# Editing a minibinder against a dinitrogenase iron-molybdenum cofactor biosynthesis domain

The surface this binder covers is made mostly of loops, rich in histidine and glycine and bordered by helical residues. It belongs to a dinitrogenase iron-molybdenum cofactor biosynthesis domain-containing protein from Christensenella. The 69-residue minibinder meets it with β-strands and their connecting loops.

Target sequence: MKIAVASEEKNVSGHFGHCSNFNIFTTEGKSITSSENVVSPGHDHNLIEFLADRGVNVIISGGMGAGAREKFDAKGIEIVTGAQGVAKDAAQAFLDGSLVSDDSVCCRHEHAHECHEK

Starting binder: SIEPRTDQSGDLWARNERTGILHVAYYIDGRWIIQAYRKNARLVVPSEYRKTRAEALRVLRRFIREHEN

The predicted pose of the binder on its target:
Amino acid sequence: MKIAVASEEKNVSGHFGHCSNFNIFTTEGKSITSSENVVSPGHDHNLIEFLADRGVNVIISGGMGAGAREKFDAKGIEIVTGAQGVAKDAAQAFLDGSLVSDDSVCCRHEHAHECHEK
Amino acid sequence: SIEPRTDQSGDLWARNERTGILHVAYYIDGRWIIQAYRKNARLVVPSEYRKTRAEALRVLRRFIREHEN
């Protein structure tokens, strides 16, 4: 399986369409077996096709608008939003089942588990 | 002050190259979401929500101005 994280260097980017690079992790089960860093061709390119052509199965980012979501869905690529922090840690959290994909839609006030202040 | 632009998906965006903050506004679930992100996708301030693109753009410009240093 291949997991792409929309990134700024090694950190998750706040928005899929305007990230600087993608960290792409190849996985077997719950283990990351390799990684590569790919410079984004930029927001004026078809980033969905770019990732689909690379065999990406999952896209992780901070935010993502409805247009990009529709295109990923059409490609059968799973979308995870509301991620933050180190890109590799976000990919690992997804593999471990601790990263909840609906947070960007339901709890975009702050964080998934903190959308109702402590 | 940085002027936000519209991308091919219709999202509003501006990146402050000095601070590294990414400003975005995008439409989902019947409303516009306005956000300012540091590196690692942490929000600079809580997200705001507006019903119209014009209102979202005004909030986005305010965020850009408030965080330009």
């Amino acid at each position: 399986m291949k997991i792409a994280v929309a990134s700024e260097e090694k950190n998750v980017s706040g928005h899929f369409g305007h990230c600087s690079n993608f960290n792409i992790f190849t996985t077997e089960g719950k283990s990351i077996t390799s990684s590569e860093n790919v410079v984004s061709p930029g927001h004026d390119h078809n980033l969905i096709e770019f990732l689909a052509d690379r065999g990406v199965n999952v896209i992780i980012s901070g935010g993502m608008g409805a247009g990009a979501r529709e295109k990923f869905d059409a490609k059968g690529i799973e979308i995870v939003t509301g991620a933050q922090g180190v890109a590799k840690d976000a990919a690992q959290a997804f593999l471990d089942g601790s990263l909840v994909s609906d947070d960007s839609v339901c709890c975009r006030h702050e964080h998934a588990h903190e959308c109702h202040e402590k | 002050s940085i002027e936000p632009r519209t991308d091919q998906s219709g999202d509003l965006w501006a990146r402050n190259e000095r601070t590294g903050i990414l400003h975005v506004a995008y439409y989902i679930d019947g409303r516009w979401i306005i956000q300012a992100y540091r590196k690692n996708a942490r929000l600079v301030v809580p997200s705001e929500y507006r019903k119209t693109r014009a209102e979202a753009l005004r909030v986005l410009r305010r965020f850009i101005r408030e965080h330009e240093n």

All structures and binding effects described here are computed, not measured. Each mutant is compared with the parent, the best design so far, and its edits carry forward only if it becomes the new parent.

## Asp29 to Arg

Changing binder loop residue Asp29 to Arg leaves the ranking about the same. Aspartate has no steady partner, whereas arginine forms a salt bridge with target Asp103. The cost of ordering a flexible side chain may offset that attraction.

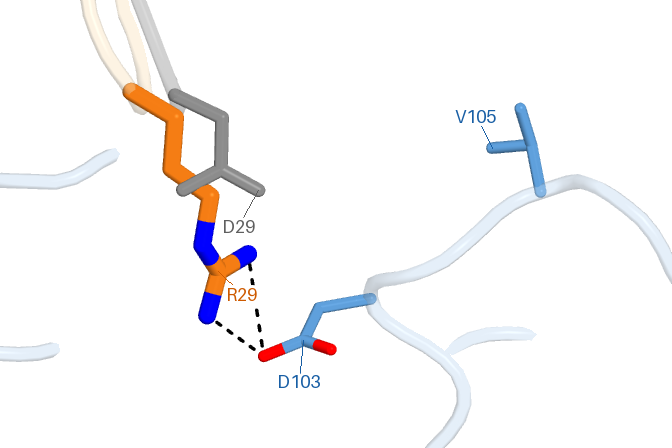
Asp29 to Arg beside target Asp103 and Val105, with the old side chain gray, the new one orange and target residues blue. The close-ups each come from a single predicted structure, whose polar contacts are dashed; some don't hold up in repeat predictions, and the text doesn't count them.

## Arg42 to His

The loop edit Arg42 to His has little predicted effect on binding. A hydrogen bond to target Gln84 gives way to a glancing contact, suggesting that this bond contributes little.

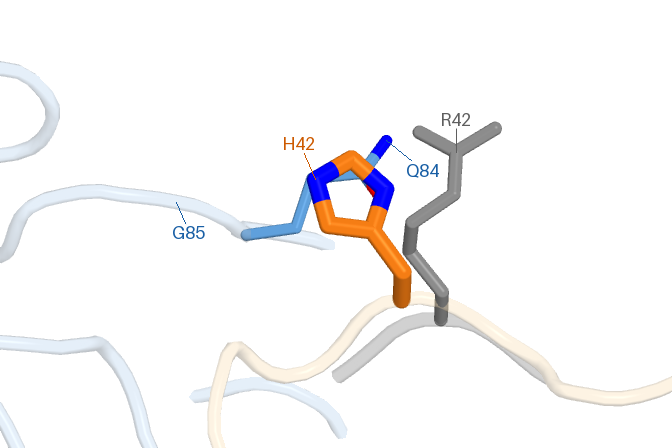
Arg42 to His near target Gln84 and Gly85.

## Trp13 to Tyr

With Trp13 to Tyr, in strand 2, the mutant ranks about level with the parent. The binder shifts, but tyrosine preserves the packing against target His18 and His43 and adds a hydrogen bond to the latter. Either aromatic ring seems to suit these histidines.

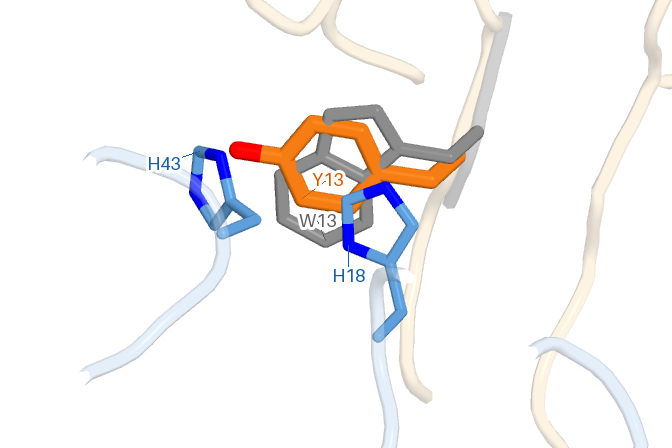
Trp13 to Tyr with target His18 and His43.

## Trp13 to Asn and Pro46 to Tyr

Combining Trp13 to Asn with Pro46 to Tyr is predicted to impair binding severely. The mutant cannot be placed reliably on the target. In the parent, loop residue Pro46 has no steady partner, so losing the ring against target His18 and His43 is the likelier cause, although neither edit is tested alone.

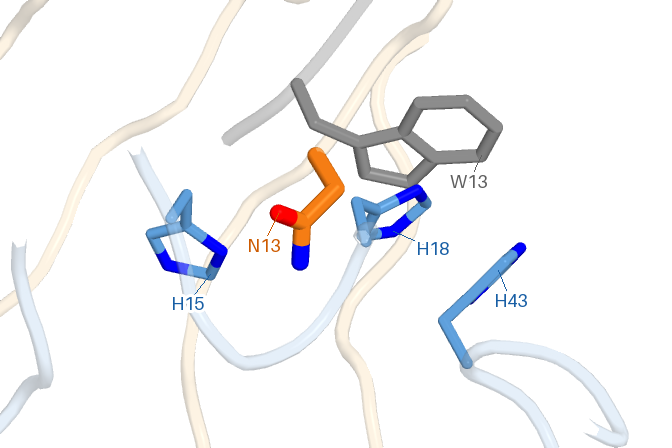
Trp13 to Asn with target His15, His18 and His43.

## Ser9 to Phe and Tyr37 to Phe

The mutant carrying Ser9 to Phe and Tyr37 to Phe ranks better and becomes the parent. Where the loop serine made no lasting contact, Phe9 nestles against target Phe16, Ile48, Gly67, Ala68 and Lys71. In strand 4, Phe37 still rests on target Gly14 but lacks the hydroxyl that bonded to its backbone. Covering a largely nonpolar patch with Phe9 plausibly explains the gain, though the two edits are not separated.

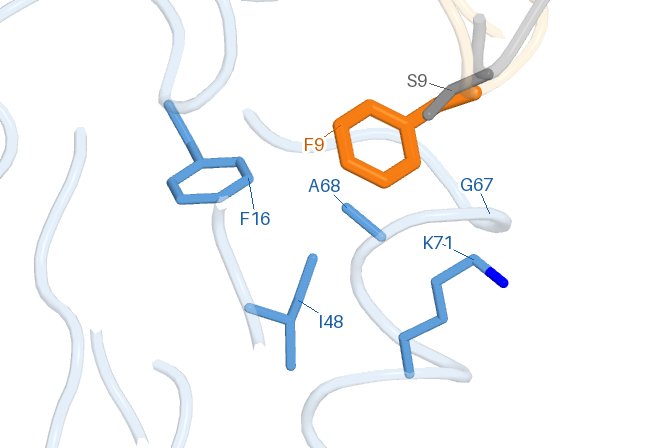
Ser9 to Phe among target Phe16, Ile48, Gly67, Ala68 and Lys71.

## Asp11 to Pro and Arg42 to Leu

Together, Asp11 to Pro and Arg42 to Leu rank far worse, yielding no dependable model of the complex. The parent's Asp11, in strand 2, hydrogen-bonds to target His15, while its Arg42 only grazes target Gln84. Proline would remove that bond and could distort the strand, but leucine may share the blame.

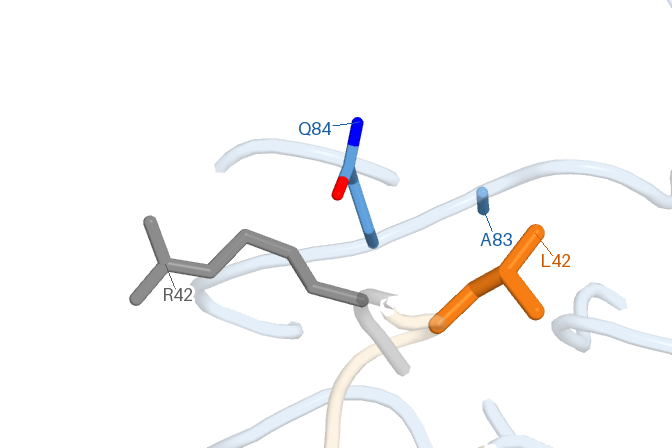
Arg42 to Leu near target Ala83 and Gln84, with the mutant laid onto the parent's pose.

## Asp11 to Gln

The Asp11 to Gln mutant is predicted to bind far worse. Glutamine still hydrogen-bonds to target His15, but the binder moves: its Phe9 leaves target Phe16 and Ile48, and its Tyr27 loses a backbone hydrogen bond with target Ala66. Aspartate's shorter reach or its charge apparently matters beyond the bond itself.

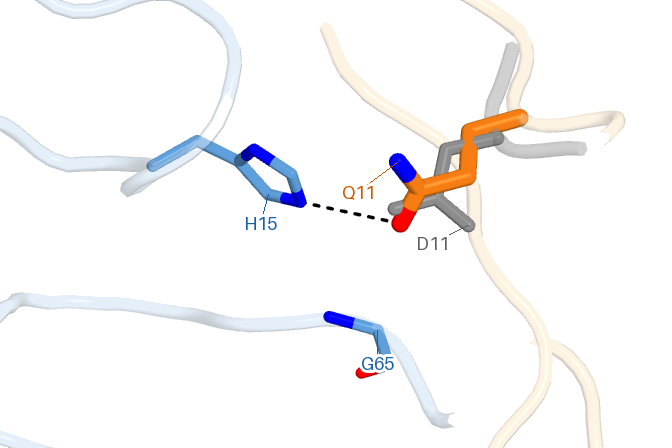
Asp11 to Gln with target His15 and Gly65.

## Tyr26 to Trp and Arg31 to Glu

Pairing Tyr26 to Trp with Arg31 to Glu greatly impairs predicted binding and leaves the binder's placement uncertain. In the parent, Tyr26 in strand 3 lies against target His15, Gly63, Met64 and Gly65, while Arg31 in strand 4 hydrogen-bonds to target His109. The bulkier ring, the charge reversal or both could be responsible.

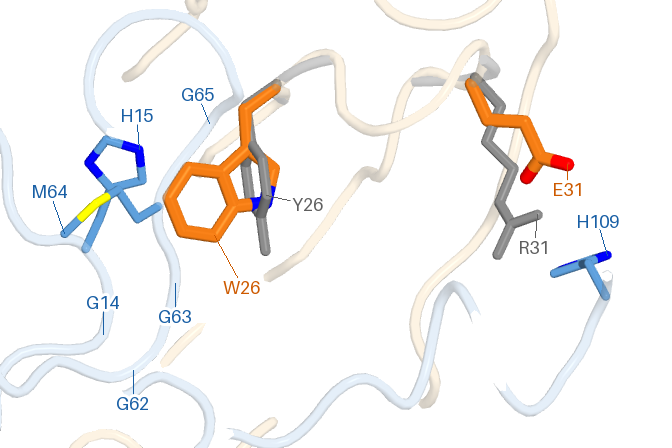
Tyr26 to Trp and Arg31 to Glu, laid onto the parent's pose, near target His15, Gly63, Met64, Gly65 and His109.

## Asp7 to Tyr

In strand 1, Asp7 to Tyr ranks worse. Tyrosine trades a hydrogen bond with target His18 for broader packing across target His15, Gly17, His18 and His43. Meanwhile, binder Phe9 loses target Phe16 and Ile48, and binder Asp11 loses its bond to target His15. Accommodating the ring seems to cost more than it returns.

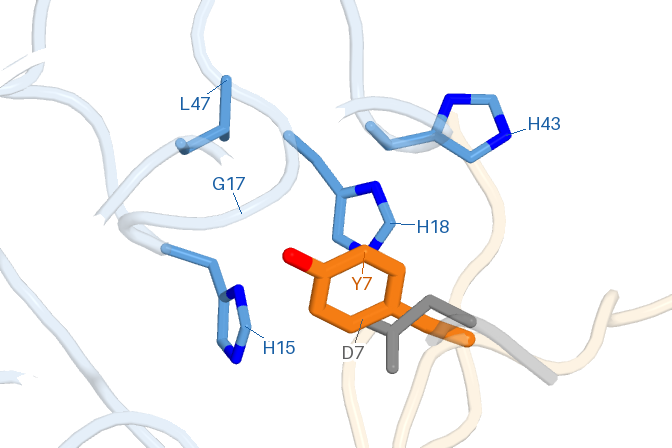
Asp7 to Tyr among target His15, Gly17, His18 and His43.

## Tyr49 to Asp

Predicted binding is essentially unchanged by Tyr49 to Asp, in strand 5. Tyrosine merely brushes target Val105 and His109, and aspartate makes no steady contact, so this position appears peripheral.

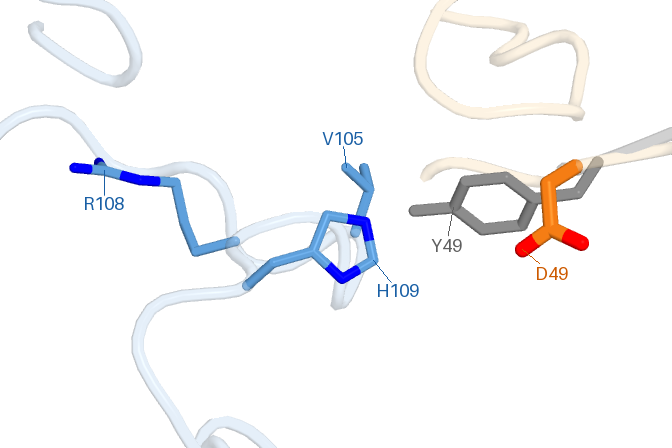
Tyr49 to Asp near target Val105, Arg108 and His109.

## Tyr26 to Glu

The Tyr26 to Glu mutant ranks far worse. Glutamate touches target His15 and hydrogen-bonds to the backbone of target Gly65, but packing against target Gly63 and Met64 disappears and the binder shifts. Glycines leave the backbone accessible, and a flat ring probably covers it better than a flexible, charged chain.

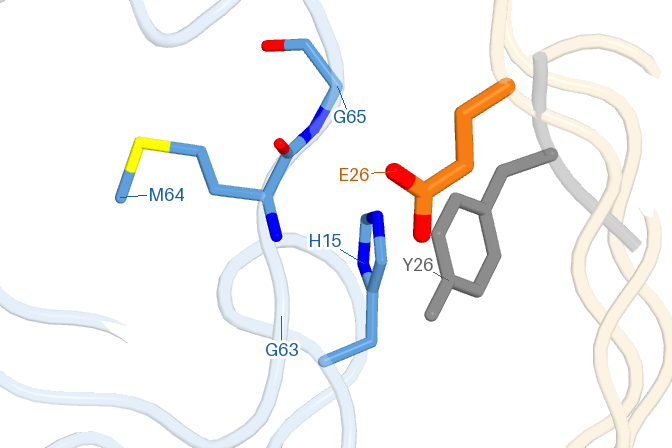
Tyr26 to Glu with target His15, Gly63, Met64 and Gly65.

## Leu22 to Phe

Changing Leu22 to Phe, in strand 3, is predicted to improve binding greatly, and this mutant becomes the parent. Both side chains contact target His15 and His18, but an aromatic face may fit the histidine rings more closely. Nearby packing also adjusts: binder Phe37 gains target Gly62, while binder Asp11, Val24 and Tyr26 stop packing against target His15.

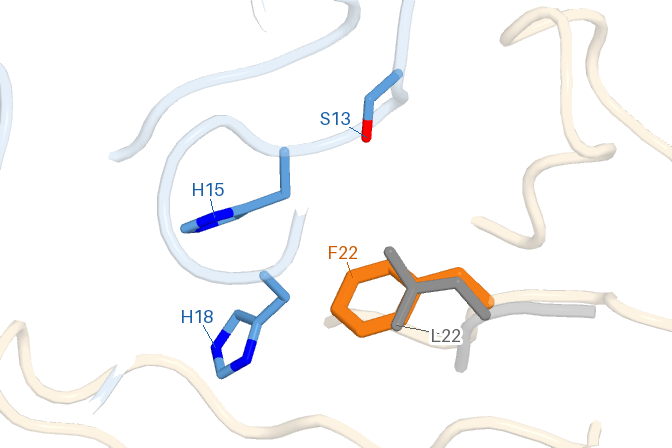
Leu22 to Phe with target Ser13, His15 and His18.

## Tyr26 to Asn and Ala41 to Leu

With Tyr26 to Asn and Ala41 to Leu, the design ranks far worse, and no reliable binding arrangement emerges. Asparagine removes the ring covering target Gly63 through Gly65. Leucine may crowd the loop where binder Ala41 meets target Val12, Ser13 and Gln84 and shares a backbone hydrogen bond with that valine. Either edit could account for the loss.

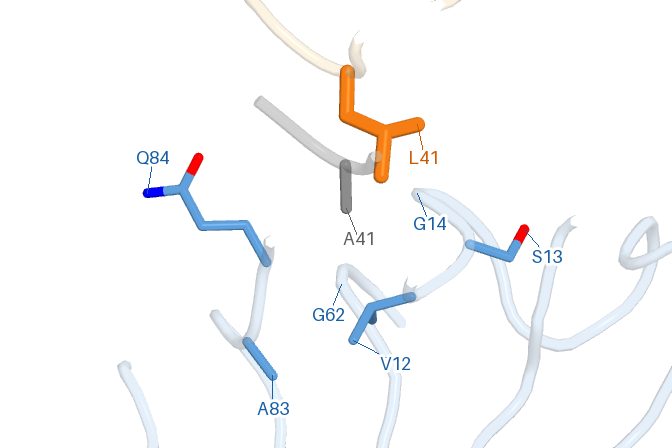
Ala41 to Leu near target Val12, Ser13 and Gln84.

## Phe9 to Asp

The Phe9 to Asp mutant is predicted to bind much worse. Aspartate keeps contact with target Ala68 and forms a salt bridge with target Lys71, but abandons target Phe16 and Ile48. Binder Arg15 also loses its salt bridge to target Glu8. The new charge pair appears a poor substitute for nonpolar packing.

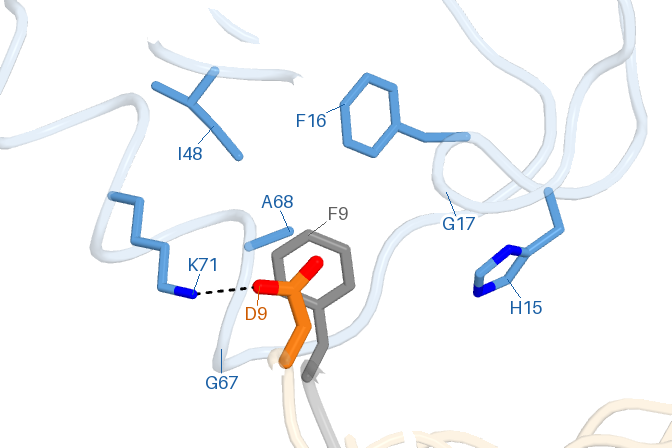
Phe9 to Asp among target Phe16, Ile48, Ala68 and Lys71.

## Phe22 to Tyr

Adding a hydroxyl through Phe22 to Tyr sharply impairs predicted binding. Tyrosine hydrogen-bonds to target Ser13 and the Gly14 backbone instead of packing against target His15 and His18. The binder shifts, and its Asn40 loses target Asn11 and Gly85. Satisfying the hydroxyl may pull the ring out of its seat.

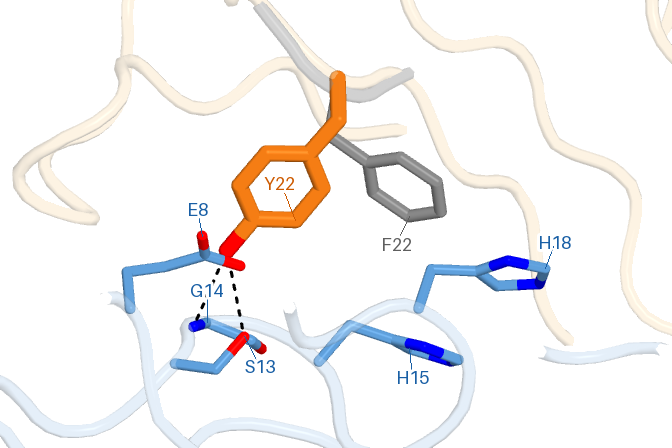
Phe22 to Tyr near target Ser13, Gly14, His15 and His18, with the parent laid onto the mutant's pose.

## Lys39 to Leu

The loop edit Lys39 to Leu ranks far worse. Lysine lies against target Glu8, which leucine scarcely reaches, and binder Ala41 loses contact with target Ser13. Removing a positive charge near glutamate may matter, but these small contact changes do not fully explain so large a drop.

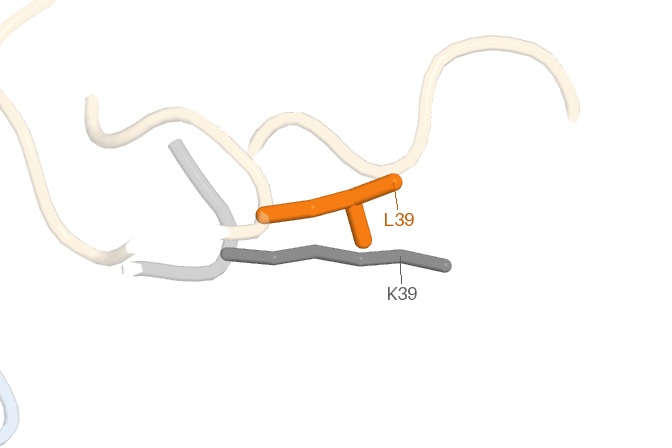
Lys39 to Leu, with the parent laid onto the mutant's pose and no target residue close enough to draw.

## Phe9 to Ile and Arg15 to Glu

The combination of Phe9 to Ile and Arg15 to Glu is predicted to bind far worse. Isoleucine retains target Phe16, Ala68 and Lys71 but misses Ile48. In strand 2, glutamate hydrogen-bonds to target His18 but forfeits the salt bridge with target Glu8, which it may repel. The binder shifts, and its Asp7 loses target His18. The share of each edit is unresolved.

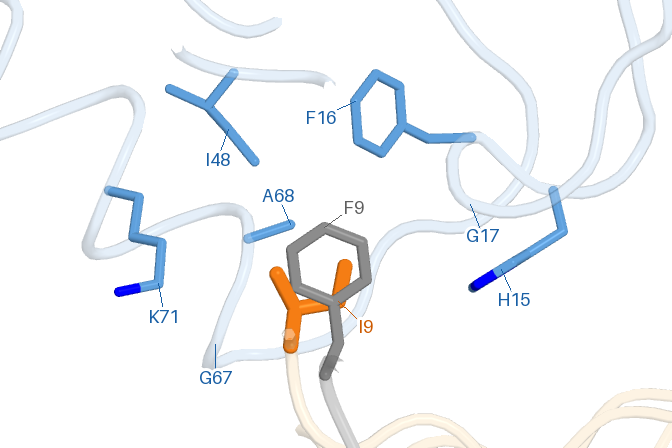
Phe9 to Ile among target Phe16, Ile48, Ala68 and Lys71.

## The design with Ser9 to Phe, Leu22 to Phe and Tyr37 to Phe

The best design in the series carries these three edits and ranks far better than the start.

Final binder: SIEPRTDQFGDLWARNERTGIFHVAYYIDGRWIIQAFRKNARLVVPSEYRKTRAEALRVLRRFIREHEN

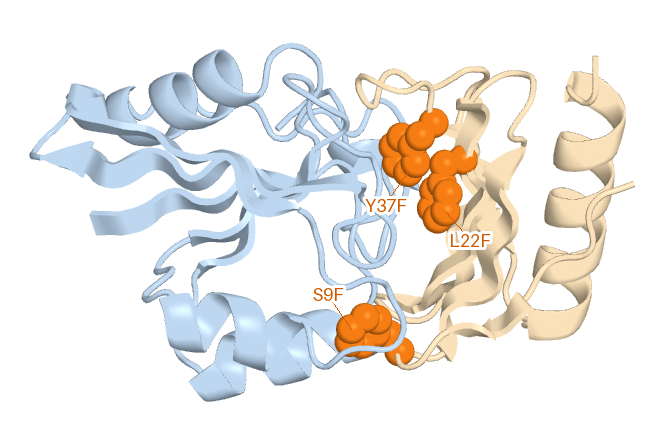
The final complex, with the target pale blue, the binder pale orange and side chains that differ from the start as orange spheres.

The predictions favor a binder that lays aromatic rings across this target. Binder Phe9 covers the patch around target Phe16 and Ile48, Phe22 meets target His15 and His18, and Tyr26 lies along target Gly63 through Gly65. Binder position 13 accepts tryptophan or tyrosine against target His18 and His43. Binder Phe37 rests on target Gly14 and Gly62, though its separate benefit is unknown.

Around these rings, the predictions favor short aspartates at binder positions 7 and 11, bonding to target His18 and His15 respectively, and lysine at 39 near target Glu8. Support for keeping binder Arg15 and a small Ala41 comes only from paired edits. Binder positions 29, 42 and 49 tolerate the single edits tried.

The changes to avoid are acidic residues in place of the binder's rings at 9 and 26, a ring hydroxyl at 22, and larger side chains at 7 or 11. In these models, a new hydrogen bond or salt bridge does not repay the loss of well-seated aromatic packing.